Engineer: The target is a PIN domain-containing protein from Candidatus Marsarchaeota group 2.

Target sequence: MLRSLITRWIFAVCWGRRELNATSVYVDSNVFIAPLLYDNPRSEAAAAVLRMIETKKVSAYTSTLTWDEVVWVVRRTLGKADSIEAGKKLLGFPNLRFIPTSEEVVRGAQGLVADWDLDPRDAIHIASALSKRVNILVSDDSDLNVPAGLRRLSTGSFIEERG

Starting minibinder: MSRLQRRARRVYAEAERLATSATARYVLAVFGSVVLSDDDDDPATRAAKRKRLRRMRRLLRALARQ

Co-folded model of the target and the binder:
């Protein structure tokens, strides 16, 4: 059954004694950045996902790394003051839980980098999602290579499935 | 005050009125205050600011209709 260290890690850490978390989803950082970067319909789809979180139509996780990625992009694009305000609104966003980038998560991410040709940031997001046993990752990155047990949905596909 | 600045002030005033949800407030924060800067911009920068202003207004109006 287990074919690699990452597969054993997934079973030992994420699937062992814990029930699958089918009611929660993981939201990638690009969904929070999309309003800045894209026009319709992608920006509207991202905002609709955020509205679903706000109105409790879906329970959502993201990573503490998401804060870094959002604030960095806003700072590069708009400057320091705007990035501070964006970070405040992100951290205060209702019904959104931030998964710490703990040593356990990083050790999982290391295995993903080794086994799945993932860059470290993507690996942290995936390891974070797996640590909470969610099976849906919402991301508009069509190139994201997700391991077995995790299903990527674009913002548009997610809205169609759940909205 | 320039035409772009006057338009921006009207759009931001509307945006603040419409930003009654956490989603809308986050969106407004991510669009930032870019158009409120001084008007010494070259034509390309002004065009980019107009485009961002239109995108912001469109998205916030769409959220308000939900």
């Amino acid at each position: 059954m287990l074919r690699s260290l990452i597969t054993r890690w997934i079973f030992a850490v994420c699937w062992g004694r814990r029930e699958l978390n089918a009611t929660s989803v993981y939201v990638d950082s690009n969904v929070f950045i999309a309003p800045l970067l894209y026009d319709n319909p992608r920006s509207e789809a991202a905002a609709a996902v955020l509205r679903m979180i706000e109105t409790k139509k879906v329970s959502a996780y993201t990573s503490t790394l998401t804060w870094d990625e959002v604030v960095w992009v806003v700072r590069r694009t708009l400057g320091k003051a705007d990035s501070i305000e964006a970070g405040k609104k992100l951290l205060g966003f209702p019904n959104l839980r931030f998964i710490p980038t703990s040593e356990e998560v990083v050790r999982g991410a290391q295995g993903l980098v080794a086994d799945w040709d993932l860059d470290p940031r993507d690996a942290i997001h995936i390891a974070s999602a797996l640590s909470k046993r969610v099976n849906i990752l919402v991301s508009d990155d069509s190139d994201l290579n997700v391991p077995a047990g995790l299903r990527r949905l674009s913002t548009g596909s997610f809205i169609e499935e759940r909205g | 005050m320039s035409r772009l600045q006057r338009r921006a002030r009207r759009v931001y005033a509307e945006a603040e009125r419409l930003a009654t949800s956490a989603t809308a407030r986050y969106v407004l924060a991510v669009f930032g205050s870019v158009v409120l800067s001084d008007d010494d911009d070259d034509p390309a920068t002004r065009a980019a600011k107009r485009k961002r202003l239109r995108r912001m207004r469109r998205l916030l109006r769409a959220l308000a209709r939900q």

Analyst: All structures and binding effects here are computed predictions, not experimental findings.

Engineer: Is binding to the target enhanced by the binder mutation Arg52His?

Analyst: No, it is predicted to be diminished. Arg52, on the binder's third helix, only grazes the target's Leu36, Thr77 and Leu78. Histidine settles against Leu78, and some contacts form elsewhere, but others go, including binder Arg55's hydrogen bond to the backbone of target Tyr38. The losses may outweigh the gains.

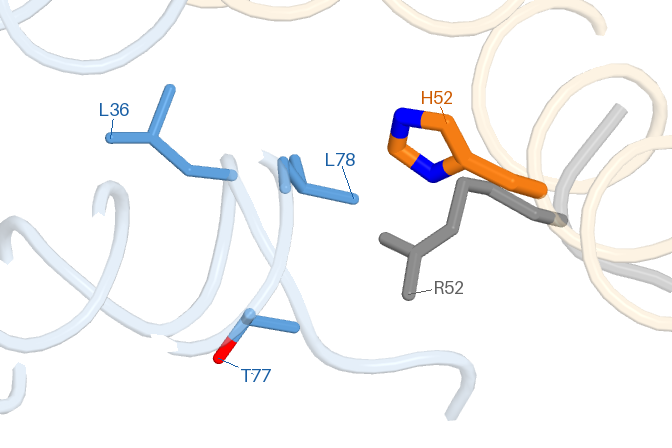
Arg52His near target Leu36, Thr77 and Leu78, with the old side chain gray, the new one orange and target residues blue. Here and below, any dashes link polar atoms that lie close in one sampled model; the text follows the consensus of the predictions, so the two can differ.

Engineer: Does Ser21Asn+Gly32Ile leave the target bound more firmly than the baseline does?

Analyst: No, far less firmly, by prediction. The binder's Ser21 lies in a loop skimming target Arg51 and Glu54, and its Gly32 lies on the second helix near target Leu78 and Asp82. The mutant has no reliable bound arrangement, and this pair alone can't show which mutation is responsible.

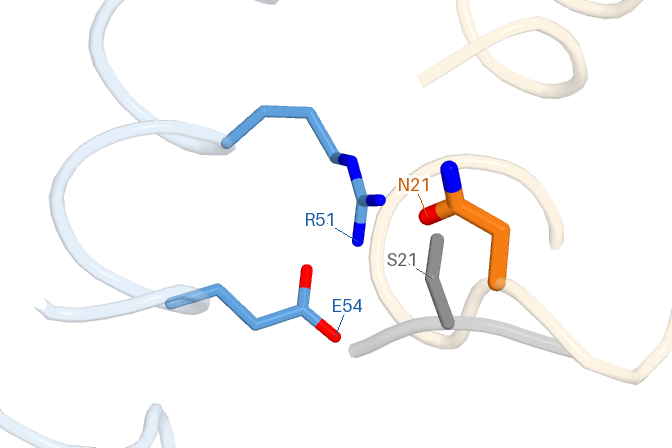
Ser21Asn, overlaid on the baseline's pose, near target Arg51 and Glu54.

Engineer: Say we put Phe31Met+Leu63Arg into the binder. Gain, loss, or no real change?

Analyst: A large predicted loss. In the baseline, Phe31 rests on target Pro35, and Leu63 on target Ala47 and Arg51. The mutant finds no convincing placement. A new arginine beside the target's Arg51 could be repelled, but the loss of the aromatic ring may also matter.

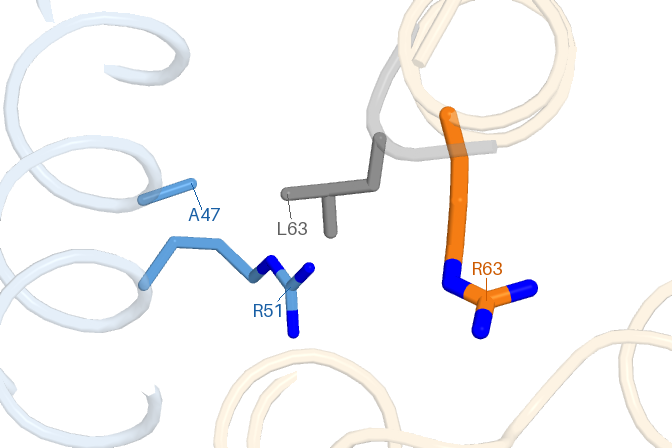
Leu63Arg, overlaid on the baseline's pose, near target Ala47 and Arg51.

Engineer: Is the Arg52Phe mutant a weaker or stronger partner for the target?

Analyst: Weaker, the model suggests. Arginine's light touch on target Leu36, Thr77 and Leu78 gives way to a phenylalanine with no persistent contact. Nearby leucines evidently don't guarantee that a hydrophobic ring will find a seat.

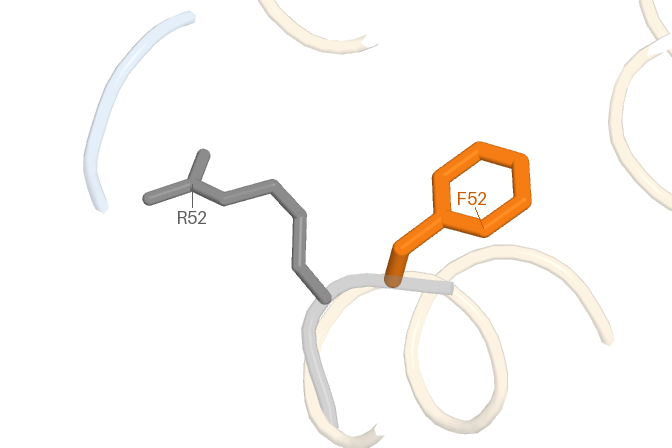
Arg52Phe, with the old binder overlaid on the new pose and no target residue close enough to draw.

Engineer: Is Arg55Ile an improvement or a regression over the baseline?

Analyst: A predicted regression. Binder Arg55, on the third helix, hydrogen-bonds to the backbone of target Pro35, Leu36 and Tyr38. Isoleucine has no side-chain donors and merely brushes target Tyr38 and Ser43. The salt bridge from binder Arg58 to target Asp39 also goes, so Arg55 probably anchors this region.

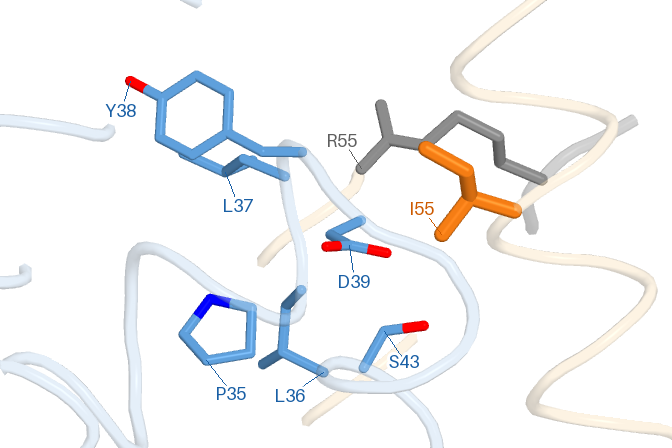
Arg55Ile beside target Pro35, Leu36, Tyr38, Asp39 and Ser43.

Engineer: Does Tyr26Trp+Val30Pro improve binding?

Analyst: No, predicted binding is much worse, with no dependable pose. Binder Tyr26 nestles among target Phe32, Leu50, Lys89, Leu90 and Phe93 and hydrogen-bonds to Phe32's backbone, while binder Val30 meets target Leu36. Tryptophan is bulkier and lacks the hydroxyl, and proline tends to break helices. Either could be the cause.

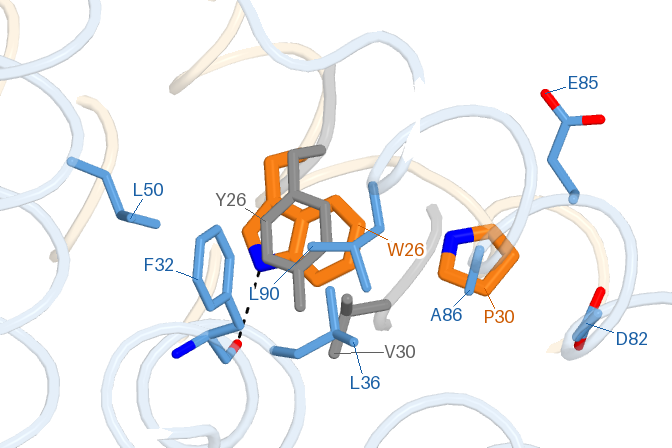
Tyr26Trp+Val30Pro among target Phe32, Leu36, Leu50 and Leu90.

Engineer: Is binding enhanced in the Ala29Ser+Gly32Ile mutant?

Analyst: Yes, the prediction is enhanced binding, and this becomes the baseline. Ser29 keeps alanine's contacts with target Glu85 and Lys89. Where glycine hardly reached the target, Ile32 leans on Glu85 and makes a backbone hydrogen bond to Asp82. Binder Tyr26 also gains target Leu36, and Val30 gains Leu78, though some packing on Pro35 and Asp39 is lost. Replacing glycine may steady the helix and add surface, but the credit belongs to the pair.

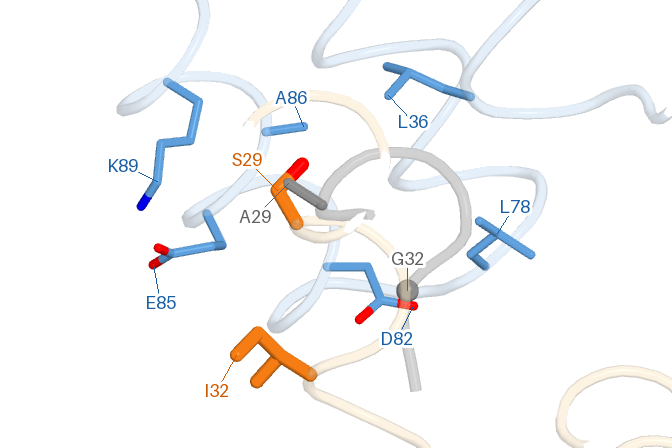
Ala29Ser+Gly32Ile beside target Asp82, Glu85 and Lys89.

Engineer: Does Val30Phe hold the target more firmly than this baseline?

Analyst: No, much less firmly in the model. Binder Val30 fits against the target's hydrophobic Leu36, Val74 and Leu78. Phenylalanine trades Val74 for Asp82, and binder Ile32 loses its hydrogen bond to that aspartate. The ring seems too large for the site.

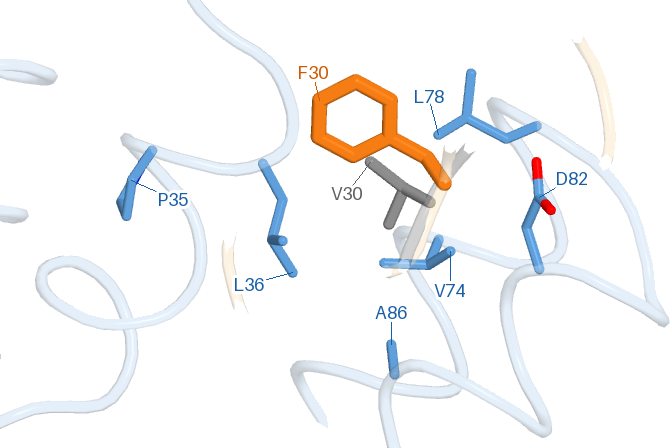
Val30Phe among target Leu36, Val74, Leu78 and Asp82.

Engineer: Say we make Phe31His+Ile32Lys. Gain, loss, or no real change?

Analyst: A large computed loss. Binder position 31 is now marginal with either side chain. Lys32 only skims target Asp82, giving up isoleucine's backbone hydrogen bond and its packing on Glu85. No salt bridge forms despite those acidic neighbours. That suggests a cost at 32, although the histidine may contribute.

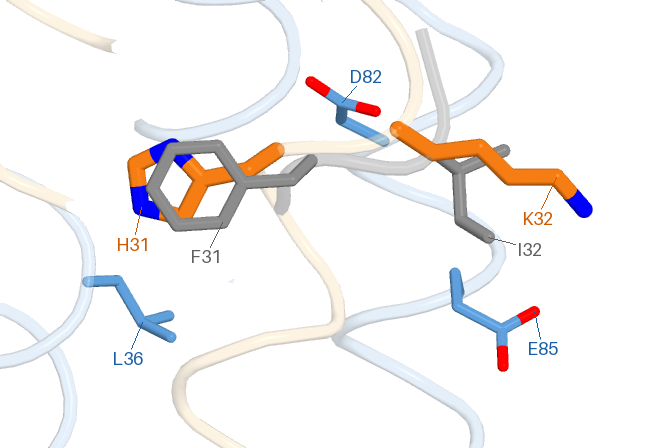
Phe31His+Ile32Lys near target Leu36, Asp82 and Glu85.

Engineer: Is Val30Met a weaker or stronger partner?

Analyst: Weaker, as predicted. Methionine keeps target Leu36 but loses Val74 and Leu78, and binder Tyr26 slips off target Phe93. Being hydrophobic is apparently not enough here, and valine's compact shape may be what fits.

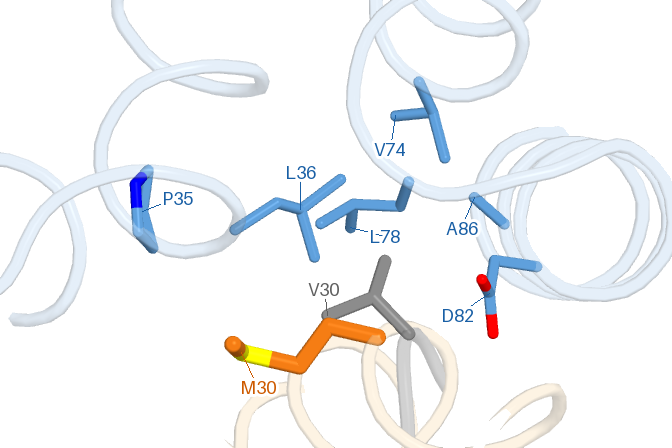
Val30Met among target Leu36, Val74 and Leu78.

Engineer: Is Val30Tyr+Arg55Leu an improvement or a regression?

Analyst: A severe predicted regression, without a credible bound pose. Tyrosine puts a large ring where valine meets target Leu36, Val74 and Leu78, while leucine cannot make arginine's hydrogen bonds to the target backbone. Both changes plausibly hurt, but their shares are unknown.

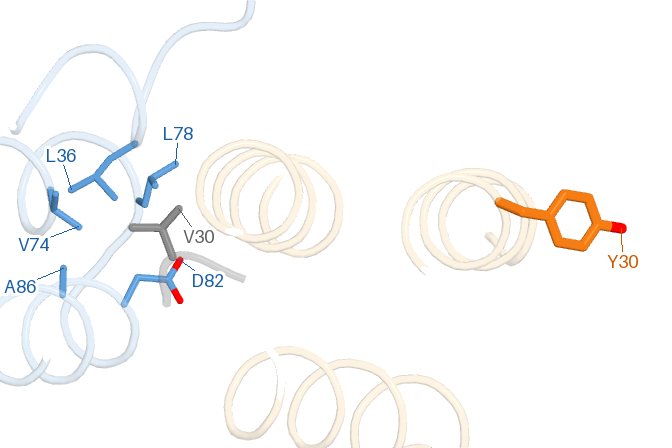
Val30Tyr, overlaid on the baseline's pose, near target Leu36, Val74 and Leu78.

Engineer: Does Ala48Arg improve binding?

Analyst: Yes, predicted binding improves, and the mutation joins the baseline. Position 48, on the binder's third helix, makes no lasting target contact as alanine or arginine. Binder Arg55 does gain packing on target Tyr38. The effect may be indirect, since the contacts don't really explain it.

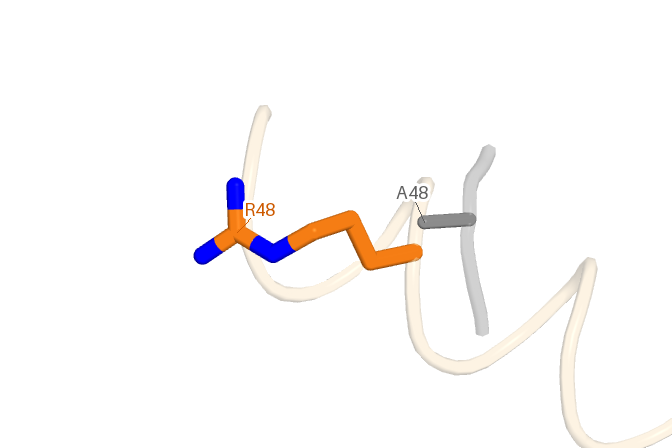
Ala48Arg, with no target residue close enough to draw.

Engineer: Is binding enhanced by Ser21Asn alone?

Analyst: No, it is sharply diminished in the prediction, and no trustworthy pose emerges. Binder Ser21 scarcely touches target Glu54, but it directly precedes Ala22 and Thr23, which hydrogen-bond to that glutamate. Serine may help shape the start of the second helix. This mutation could also account for the earlier result with Ser21Asn+Gly32Ile.

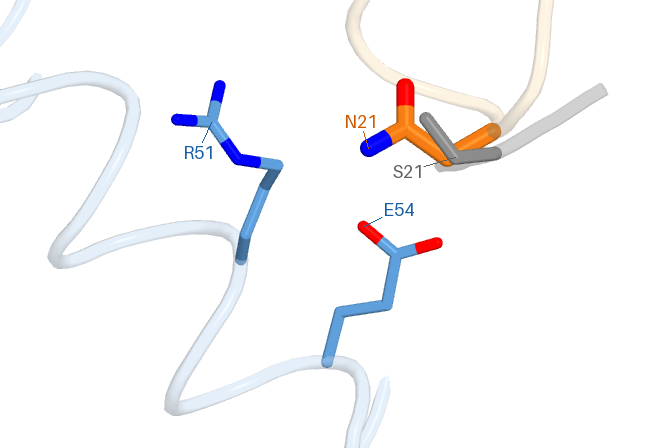
Ser21Asn, overlaid on the baseline's pose, beside target Arg51 and Glu54.

Engineer: Does Val30Phe+Lys51Arg leave the target more firmly bound?

Analyst: No, far less firmly, the model indicates, and the placement is uncertain. Binder Val30 now contacts target Leu36, Val74, Leu78 and Asp82, whereas binder Lys51 has no stable contact. Given its earlier showing alone, phenylalanine is the likelier cause.

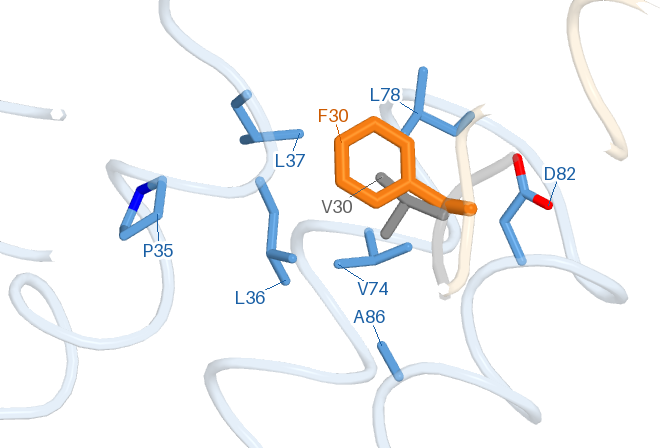
Val30Phe near target Leu36, Val74, Leu78 and Asp82.

Engineer: Say we introduce Arg52Ile. Gain, loss, or no real change?

Analyst: A large predicted loss. In this baseline Arg52 lies against target Leu78, and so does isoleucine. Binder Thr23 loses its packing on target Arg51, but other contacts appear, so the interface offers little explanation. Arginine's charge or its greater helix preference might matter.

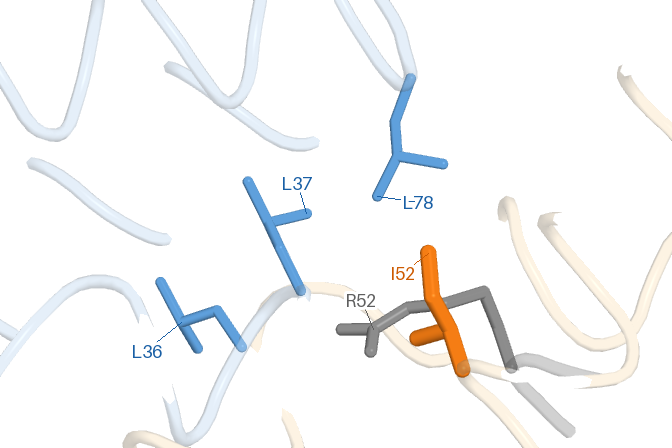
Arg52Ile near target Leu36, Leu37 and Leu78, with the old binder overlaid on the new pose.

Engineer: With Arg48 in place, is Val30Phe alone a weaker or stronger partner?

Analyst: Much weaker, by prediction. Valine's fit against target Leu36, Val74, Leu78 and Asp82 gives way to no well-defined complex. So phenylalanine is enough to do this without Lys51Arg, probably through crowding.

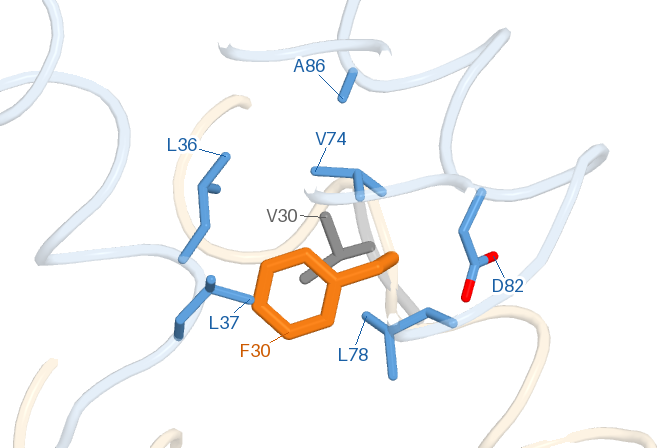
Val30Phe beside target Leu36, Val74, Leu78 and Asp82.

Engineer: Is Arg7Ala+Val30Phe an improvement or a regression?

Analyst: A large modelled regression. Position 7, on the binder's first helix, stays clear of the target either way. Phe30 reaches target Leu36, Val74 and Ala86 but leaves Leu78 and Asp82, and binder Ile32 again loses its hydrogen bond. A new hydrogen bond from binder Ser21 to target Glu54 doesn't compensate.

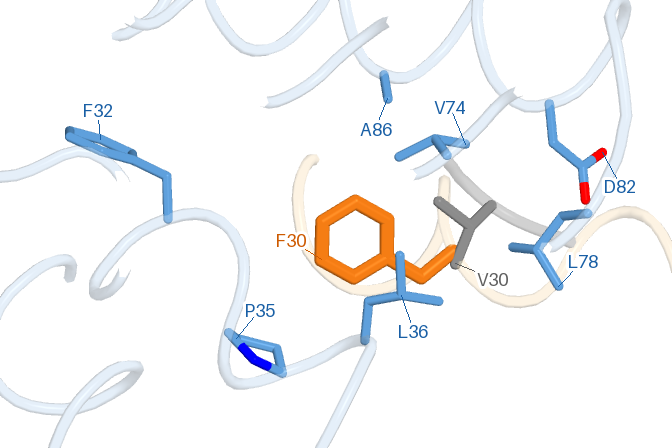
Val30Phe among target Leu36, Val74, Leu78 and Ala86.

Engineer: Does Tyr26Leu+Val30Phe improve binding?

Analyst: No, it is predicted to be far worse, with no settled pose. Leucine removes the aromatic ring and the hydroxyl that bonds to target Phe32's backbone. A smaller neighbour doesn't rescue Phe30, and since Phe30 is so damaging alone, leucine's own cost is unknown.

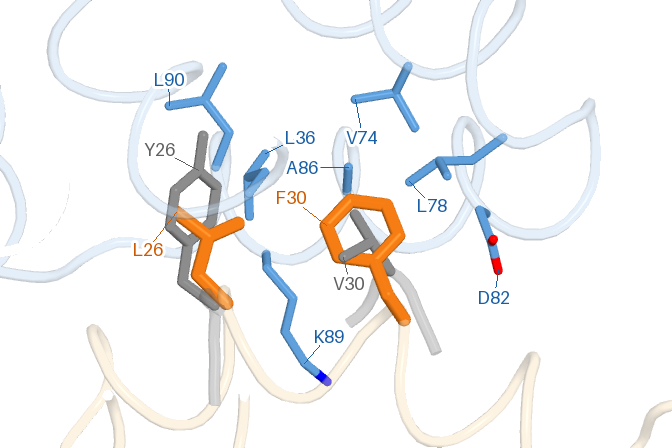
Tyr26Leu+Val30Phe among target Leu36, Val74, Leu78, Lys89 and Leu90.

Engineer: Is binding enhanced by Arg52Phe on the current baseline?

Analyst: No, predicted binding is greatly diminished. Arginine's packing on target Leu78 becomes a glancing touch on Leu36, and binder Thr23 loses its packing on target Arg51, despite gains elsewhere. Histidine and isoleucine both reached Leu78 and still fared worse, so arginine probably supplies something beyond that contact.

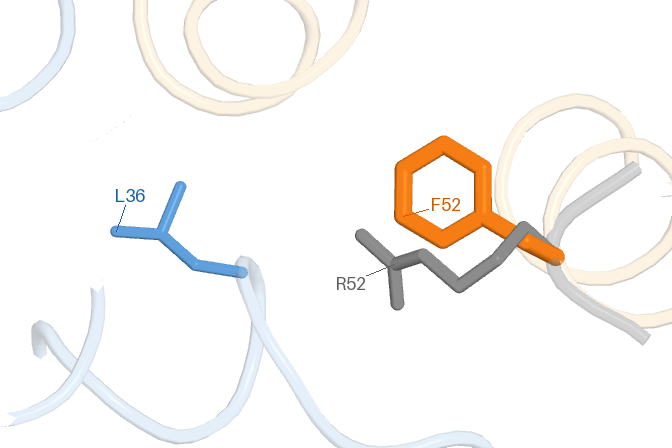
Arg52Phe near target Leu36, with the old binder overlaid on the new pose.

Engineer: Which design comes out best overall?

Analyst: The one carrying Ala29Ser+Gly32Ile+Ala48Arg. Its predicted binding is far better than the starting design's, and its modelled interface is confident.

Final sequence: MSRLQRRARRVYAEAERLATSATARYVLSVFISVVLSDDDDDPATRARKRKRLRRMRRLLRALARQ

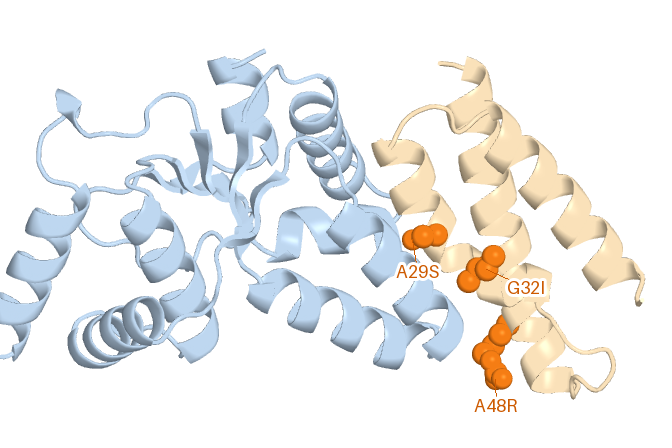
The final complex, with the target pale blue, the binder pale orange and the side chains that differ from the start as orange spheres.

Engineer: So what does this target want from a binder?

Analyst: The predictions favor a second helix that combines close hydrophobic packing with polar anchors. Binder Tyr26 sits among target Phe32, Leu36, Leu50, Leu90 and Phe93 and bonds to the backbone, though it was never changed alone. Position 30 favors compact valine against target Leu36, Val74 and Leu78. At one end, binder Ala22 and Thr23 hydrogen-bond to target Glu54. At the other, binder Ile32 and Ser33 engage target Asp82, with Ser29 against Glu85 and Lys89.

On the third helix, the predictions favor arginines: Arg55 for hydrogen bonds to the target backbone, Arg58 for its salt bridge to target Asp39, and Arg52 and Arg48 for less obvious reasons. They argue against larger side chains at 30, asparagine at 21, and swapping Arg52 or Arg55 for hydrophobic residues. Even positions that hardly touch the target can change predicted binding greatly.